The target is a low molecular weight phosphatase family protein from a Planctomycetota bacterium: MEHGLDSTTRTVLFLCTGNYYRSRFAEHYFNALAAAAGLAWRALSRGLRLSPNNPGPISRQTVRWLGERGIVSAEPSRFPMPVGESDLHTADLVVALKETEHRPLLETLFARYADRVHYWCIHDQDCATPEEALPALAGRIEELIRDLAAGRSTPGHRA

The starting design is a 63-residue minibinder: QPIKLSEKKKRELLRKLIKPALMRIKAGETYEEIYDYLMSFTMEYDILREVEEILPAVAELMQ

Modelled complex:
Amino acid sequence: MEHGLDSTTRTVLFLCTGNYYRSRFAEHYFNALAAAAGLAWRALSRGLRLSPNNPGPISRQTVRWLGERGIVSAEPSRFPMPVGESDLHTADLVVALKETEHRPLLETLFARYADRVHYWCIHDQDCATPEEALPALAGRIEELIRDLAAGRSTPGHRA
Amino acid sequence: QPIKLSEKKKRELLRKLIKPALMRIKAGETYEEIYDYLMSFTMEYDILREVEEILPAVAELMQ
Repeated sequence: MEHGLDSTTRTVLFLCTGNYYRSRFAEHYFNALAAAAGLAWRALSRGLRLSPNNPGPISRQTVRWLGERGIVSAEPSRFPMPVGESDLHTADLVVALKETEHRPLLETLFARYADRVHYWCIHDQDCATPEEALPALAGRIEELIRDLAAGRSTPGHRA
Repeated sequence: QPIKLSEKKKRELLRKLIKPALMRIKAGETYEEIYDYLMSFTMEYDILREVEEILPAVAELMQ
């Protein structure tokens, strides 16, 4: 069939700055919840500005928080990946996790996509720890899953 | 506009990029993935020539 119907699985692309910590958690948490709910959505993640200073492929805190939720990281050896234009073009939904940090990067690097991205406000907080940031992010992921299951994923895009 | 760096700072940055690139090669990344990683820094910093100078050595290591 010509329709590309294995592509009936929709994709959400999570963006953070380094693709080391926050967006990696979002990707794996989303995928675990979507699988459990039988939802035809899959998450990917990319970084807007990778760091040369990461000591490994993924934050140990991301792995710990996933593990505490019973989720084994599917790709613990995968290193951060930079976002490309084709990633932004292909995804059915693009979510940048912290608007104040990520919108300027998107406007500089991918201006024509900056207004198509959904921005969350997952603060690193000026003094926030991972223990504070990850629960907020987890809650937003759970909310997104509920919206997608109810058919509300792309407000205003039905036309 | 990439950020311009002194020659000293370019060398410091390149040294910082090489170790993670080697770790990525050991982890089984493809040449395209290593290329994308290194090139992503040329969008922020004015080091395109320097990255291009090390790419042949990267390709050689991955044969």

The site is built mostly from target loops. The binder's first helix sets Lys16 and Leu17 against target Pro52, and Met23, Arg24 and Ala27 against target Phe79. On its second helix, Tyr37 and Phe41 cover target Leu50, Ser40 meets target Pro82, Met43 reaches Leu109 on a target helix, and Glu44 forms a salt bridge with target Arg49. All structures and outcomes here are computed predictions, plausible but untested by experiment.

## Round 1: Met23Leu/Glu44Asp

If Met23Leu/Glu44Asp is applied to the binder, predicted binding falls sharply. Met23 lay against target Phe79 and Glu44 paired with target Arg49, but the variant cannot be placed reliably. Both new side chains are shorter, so lost reach may be the trouble at either position.

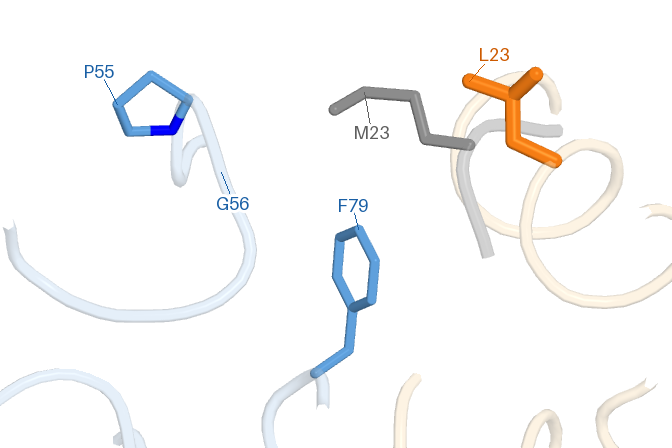
Met23Leu overlaid on the earlier pose near target Pro55, Gly56 and Phe79, with the old side chain gray, the new one orange and target residues blue. Dashes in these pictures mark polar contacts in a single prediction; the text follows the consensus of the predictions, so the two can differ.

## Round 2: Glu44Leu

With Glu44Leu, the binder is predicted to hold the target more firmly. Leucine gives up the salt bridge but still lies along target Arg49 and now touches target Leu109. Binder Met43 picks up target Phe110, while contacts with target Ser51 and Pro52 thin out. Apparently a nonpolar contact is worth more here than an ion pair. This becomes the working design.

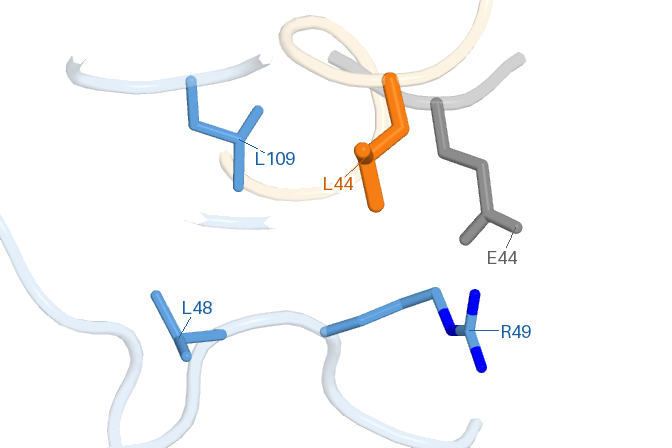
Glu44Leu beside target Leu48, Arg49 and Leu109.

## Round 3: Met23Ala/Tyr45Thr

The prediction for Met23Ala/Tyr45Thr is a large impairment. No dependable complex emerges. Alanine removes most of the side chain that met target Phe79, whereas binder Tyr45, in a loop, only grazed target Arg49. I suspect position 23, though the pair cannot be separated.

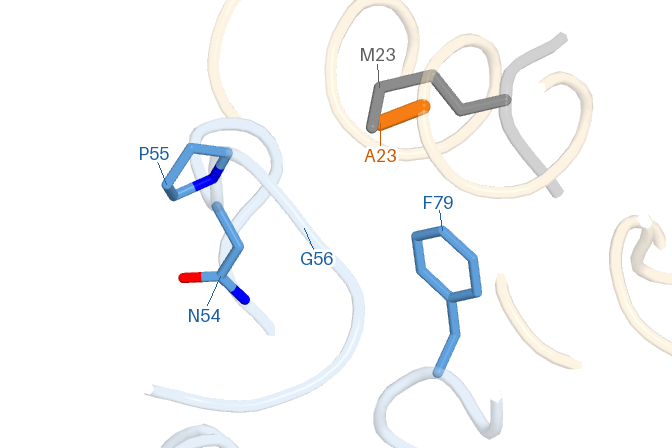
Met23Ala overlaid on the earlier pose near target Asn54, Pro55, Gly56 and Phe79.

## Round 4: Glu33Gln/Asp36Ala

It would seem that Glu33Gln/Asp36Ala leaves predicted affinity higher. The contacts do not explain this: before and after, position 33 has no lasting partner and position 36 just brushes target Pro82. Removing two acids from the second helix may improve the overall electrostatics. Both replacements join the working design.

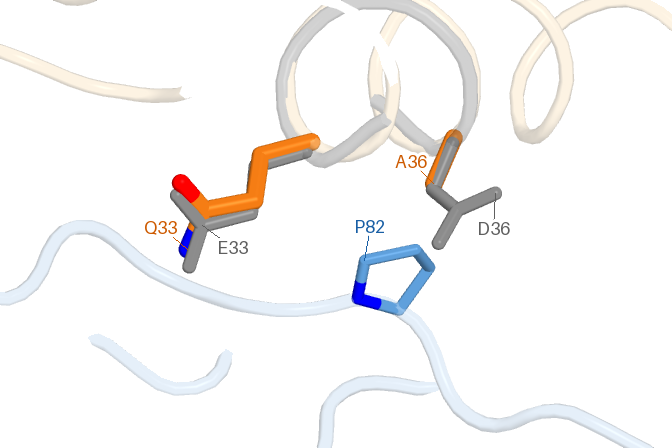
Glu33Gln/Asp36Ala shown with target Pro82.

## Round 5: Met23Gln

If the binder takes Met23Gln, binding is expected to go down. Glutamine still rests on target Phe79, but binder Tyr37 loses a hydrogen bond to the backbone of target Ser51. The two side chains are similar in length, which suggests that the aromatic ring prefers methionine's thioether to a polar amide. Met23 stays.

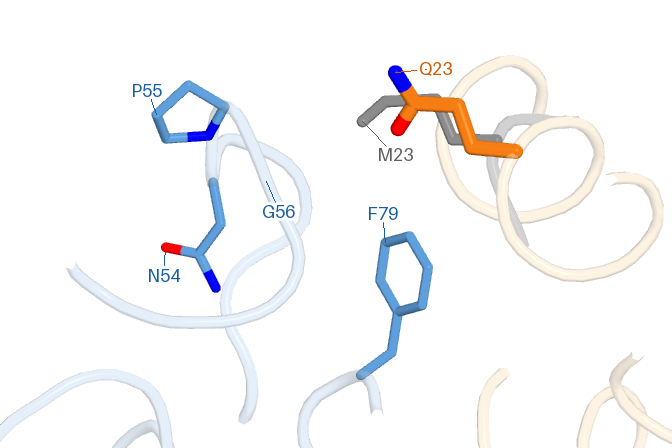
Met23Gln beside target Asn54, Pro55, Gly56 and Phe79.

## Round 6: Pro20Ala/Leu44Gln

With Pro20Ala/Leu44Gln, the modelled binder holds the target about as firmly. Alanine loses proline's contact with target Pro52, and Gln44 trades target Leu109 for a hydrogen bond to target Arg49. Binder Leu13, Lys16 and Phe41 gain contacts along target residues 51 to 53, while Met43 leaves target Phe110. Gains and losses may cancel, and neither replacement is kept.

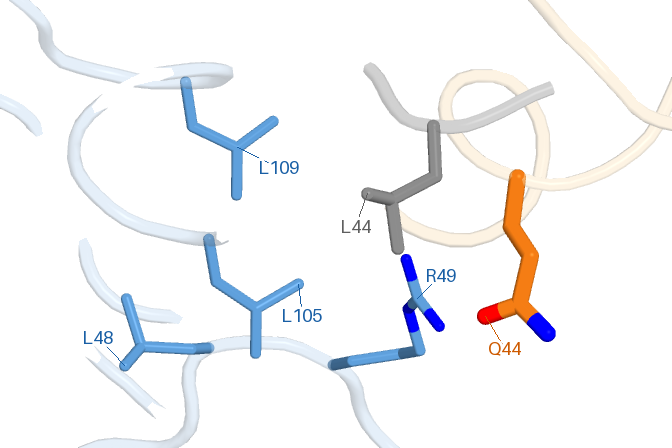
Leu44Gln among target Leu48, Arg49, Leu105 and Leu109.

## Round 7: Pro20Asn/Leu44Phe

The prediction for Pro20Asn/Leu44Phe is an improvement. Where proline leaned on target Pro52, asparagine hydrogen-bonds to its backbone. Phe44 keeps target Arg49 and Leu109 and extends to target Leu105, as a larger nonpolar side chain might.

Binder Leu13 and Phe41 gain contacts with target Pro52 and Ser51 respectively, and Lys16 hydrogen-bonds to target Asn53, although Tyr37 loses its bond to target Ser51 and Met43 leaves target Phe110. Either replacement could account for the gain, and both enter the working design.

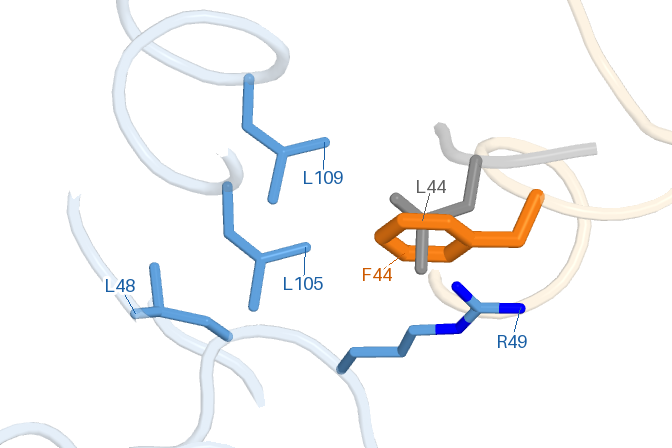
Leu44Phe among target Leu48, Arg49, Leu105 and Leu109.

## Round 8: Met23Phe/Phe44Leu

It would seem that Met23Phe/Phe44Leu leaves computed affinity far lower. Phe23 hardly meets target Phe79, perhaps because a rigid ring cannot settle where flexible methionine did. Leu44 falls short of target Leu105, and binder Tyr45 loses the hydrogen bond to target Arg49 that it makes in the working design.

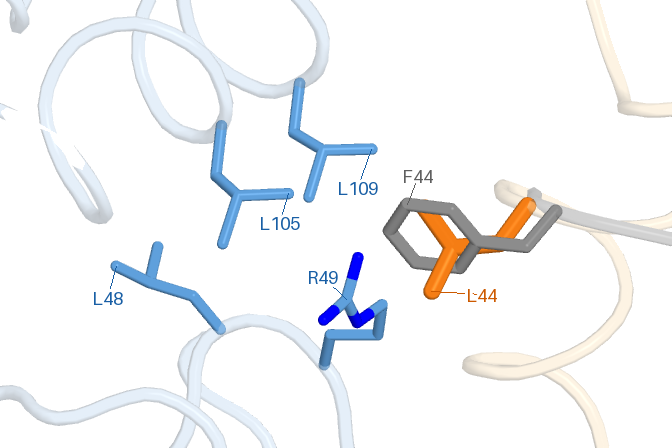
Phe44Leu beside target Arg49, Leu105 and Leu109.

## Round 9: Arg24Trp/Met43Trp

If Arg24Trp/Met43Trp is applied, predicted binding drops steeply. Arg24 lay on target Phe79 and hydrogen-bonded to the backbone of target Pro80, while Met43 met target Leu109. The indoles may be too bulky, but without a trustworthy pose that remains a guess.

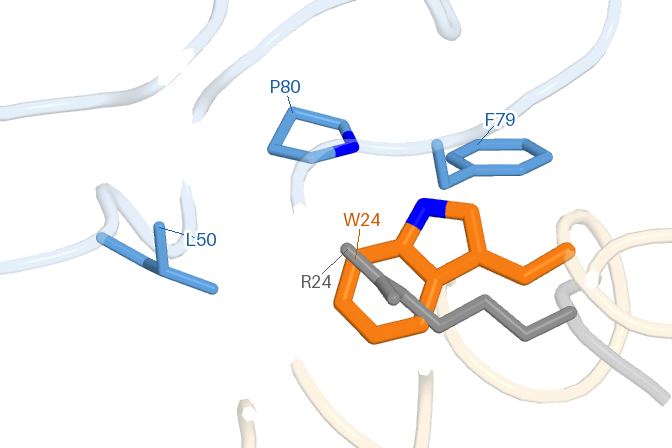
Arg24Trp overlaid on the earlier pose near target Leu50, Phe79 and Pro80.

## Round 10: Lys16Tyr/Phe44His

With Lys16Tyr/Phe44His, the binder is expected to hold the target far less firmly. Its placement becomes uncertain. Tyrosine may not reproduce lysine's contacts with target Pro52 and Asn53, and the smaller, more polar histidine may suit the target's leucines less well than phenylalanine.

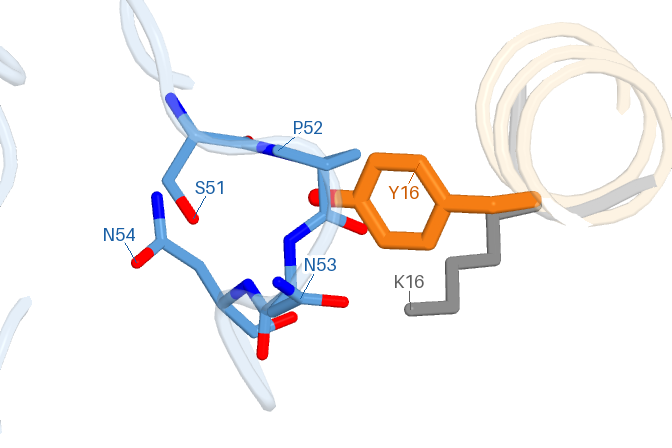
Lys16Tyr overlaid on the earlier pose near target Ser51, Pro52, Asn53 and Asn54.

## Round 11: Ala36Arg/Phe44Gln

The prediction for Ala36Arg/Phe44Gln is an impairment. Arg36 turns a glancing contact into a hydrogen bond to the backbone of target Pro82 and a salt bridge with target Asp87. Gln44 bonds to the backbone of target Leu50 but abandons target Leu105 and Leu109, and binder Tyr45 releases target Arg49. The new polar bonds, which must compete with water, apparently do not repay those losses.

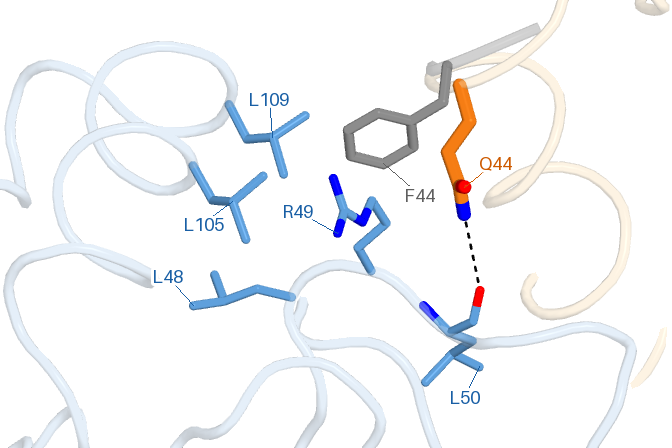
Phe44Gln among target Arg49, Leu50, Leu105 and Leu109.

## Round 12: Arg24Met/Phe44Glu

It would seem that Arg24Met/Phe44Glu leaves modelled affinity lower. Met24 keeps target Phe79 but cannot donate arginine's hydrogen bond to target Pro80. Glu44 retains only target Arg49, binder Met43 slips off target Leu109, and the first helix's contacts rearrange. Both the missing bond and the uncovered leucines could contribute.

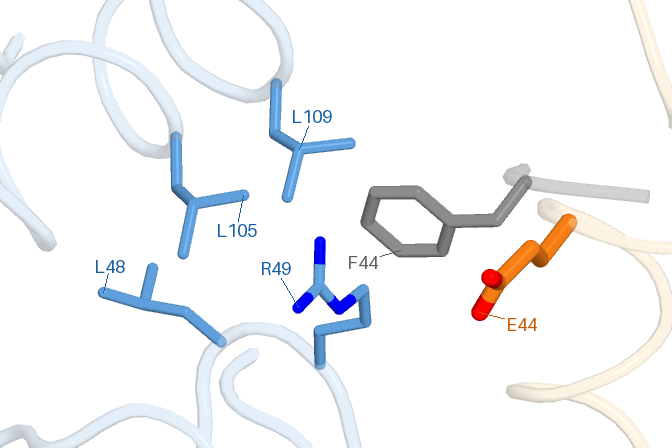
Phe44Glu beside target Arg49, Leu105 and Leu109.

## Round 13: Lys16Arg

If Lys16Arg is applied, predicted binding stays about flat. Arginine preserves the contact with target Pro52 and the hydrogen bond to target Asn53, adding some packing against the latter. Either long, basic side chain seems to serve, and the working design keeps lysine.

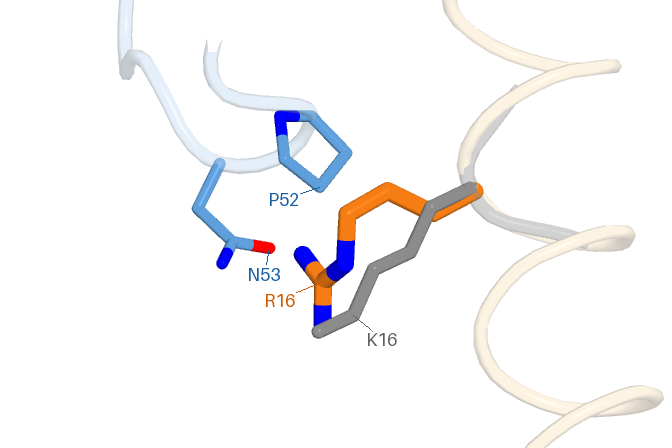
Lys16Arg beside target Pro52 and Asn53.

## Round 14: Arg24Phe/Ala27Trp

With Arg24Phe/Ala27Trp, the predicted hold on the target is much weaker. Both original residues touched target Phe79, and the variant finds no convincing way to dock. Phenylalanine cannot supply the side-chain bond to target Pro80, and tryptophan may crowd a space that fitted alanine.

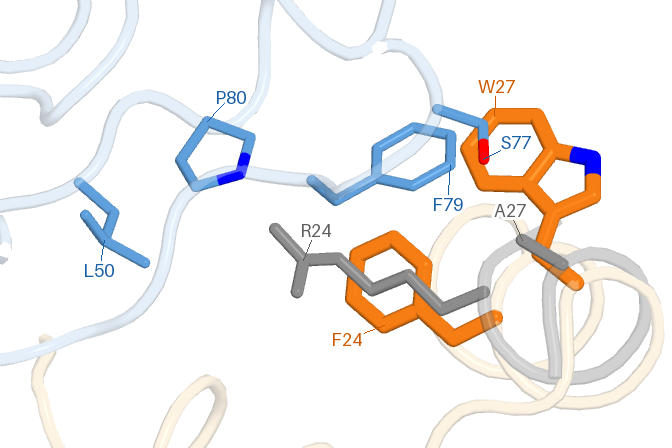
Arg24Phe/Ala27Trp overlaid on the earlier pose near target Leu50, Ser77, Phe79 and Pro80.

## Round 15: Phe41Tyr/Phe44Glu

The prediction for Phe41Tyr/Phe44Glu is a severe impairment. Tyr41 keeps target Leu50 and Pro52 and exchanges packing on target Ser51 for a bond to its backbone. Glu44 forms a salt bridge with target Arg49 but leaves target Leu105 and Leu109, and binder Tyr45 loses its hydrogen bond. Burying the new hydroxyl may add to the cost of the lost packing.

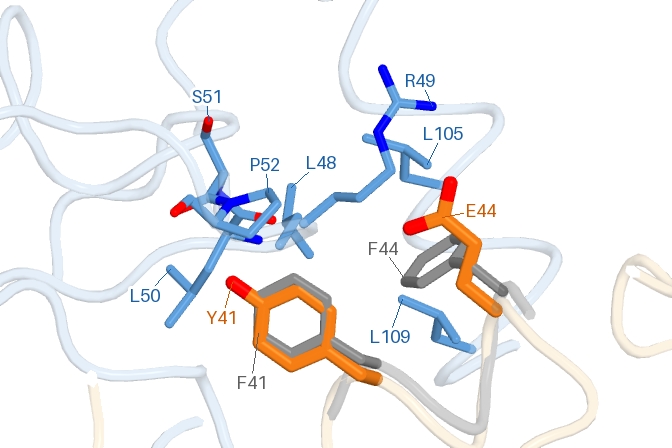
Phe41Tyr/Phe44Glu with target Arg49, Leu50, Ser51, Pro52, Leu105 and Leu109.

## Round 16: Leu17Phe/Phe44Arg

It would seem that Leu17Phe/Phe44Arg leaves predicted affinity lower. Position 17 only skims target Pro52 with either residue. Arg44 gives up the target's leucines and brings a positive charge close to target Arg49, which probably repels it. Binder Lys16 also loses target Pro52, and Tyr45 its bond to target Arg49.

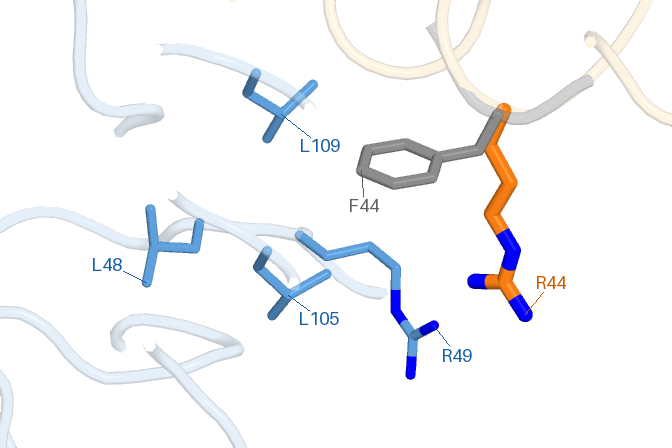
Phe44Arg beside target Arg49, Leu105 and Leu109.

## The final design and what the target wants

The best design is that of round 7, which carries Pro20Asn/Glu33Gln/Asp36Ala/Glu44Phe and is predicted to bind far better than the start, with a confidently modelled interface: QPIKLSEKKKRELLRKLIKNALMRIKAGETYEQIYAYLMSFTMFYDILREVEEILPAVAELMQ

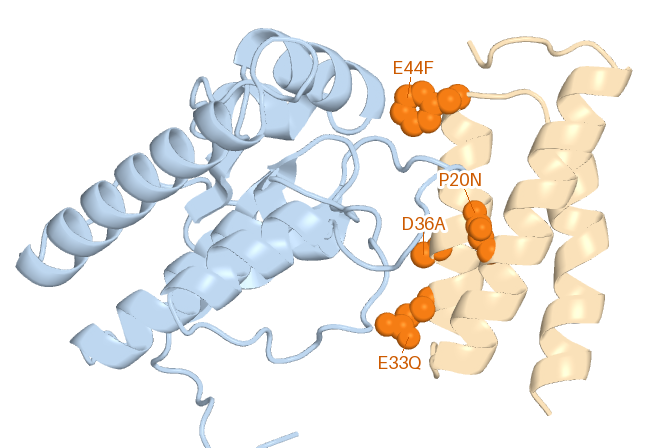
The whole final complex, with the target pale blue, the binder pale orange and side chains that differ from the start as orange spheres.

On the binder's first helix, the predictions favor Met23, Arg24 and Ala27 around target Phe79: a flexible nonpolar chain, a long donor that reaches the backbone of target Pro80, and a small residue. Lysine or arginine at 16 and asparagine at 20 supply hydrogen bonds to target Asn53 and Pro52, with binder Leu13 packing alongside.

On the second helix, they favor keeping Tyr37 and Phe41 over target Leu50 and Met43 on target Leu109, with neutral residues at 33 and 36. Position 44 does best with phenylalanine spanning target Arg49, Leu105 and Leu109.

They argue against large aromatics at 23, 24 and 27, a short or polar residue at 23, and a charge at 44. Most of these preferences are inferred from paired replacements, but repeatedly an added hydrogen bond or salt bridge fails to improve a design that gives up nonpolar packing.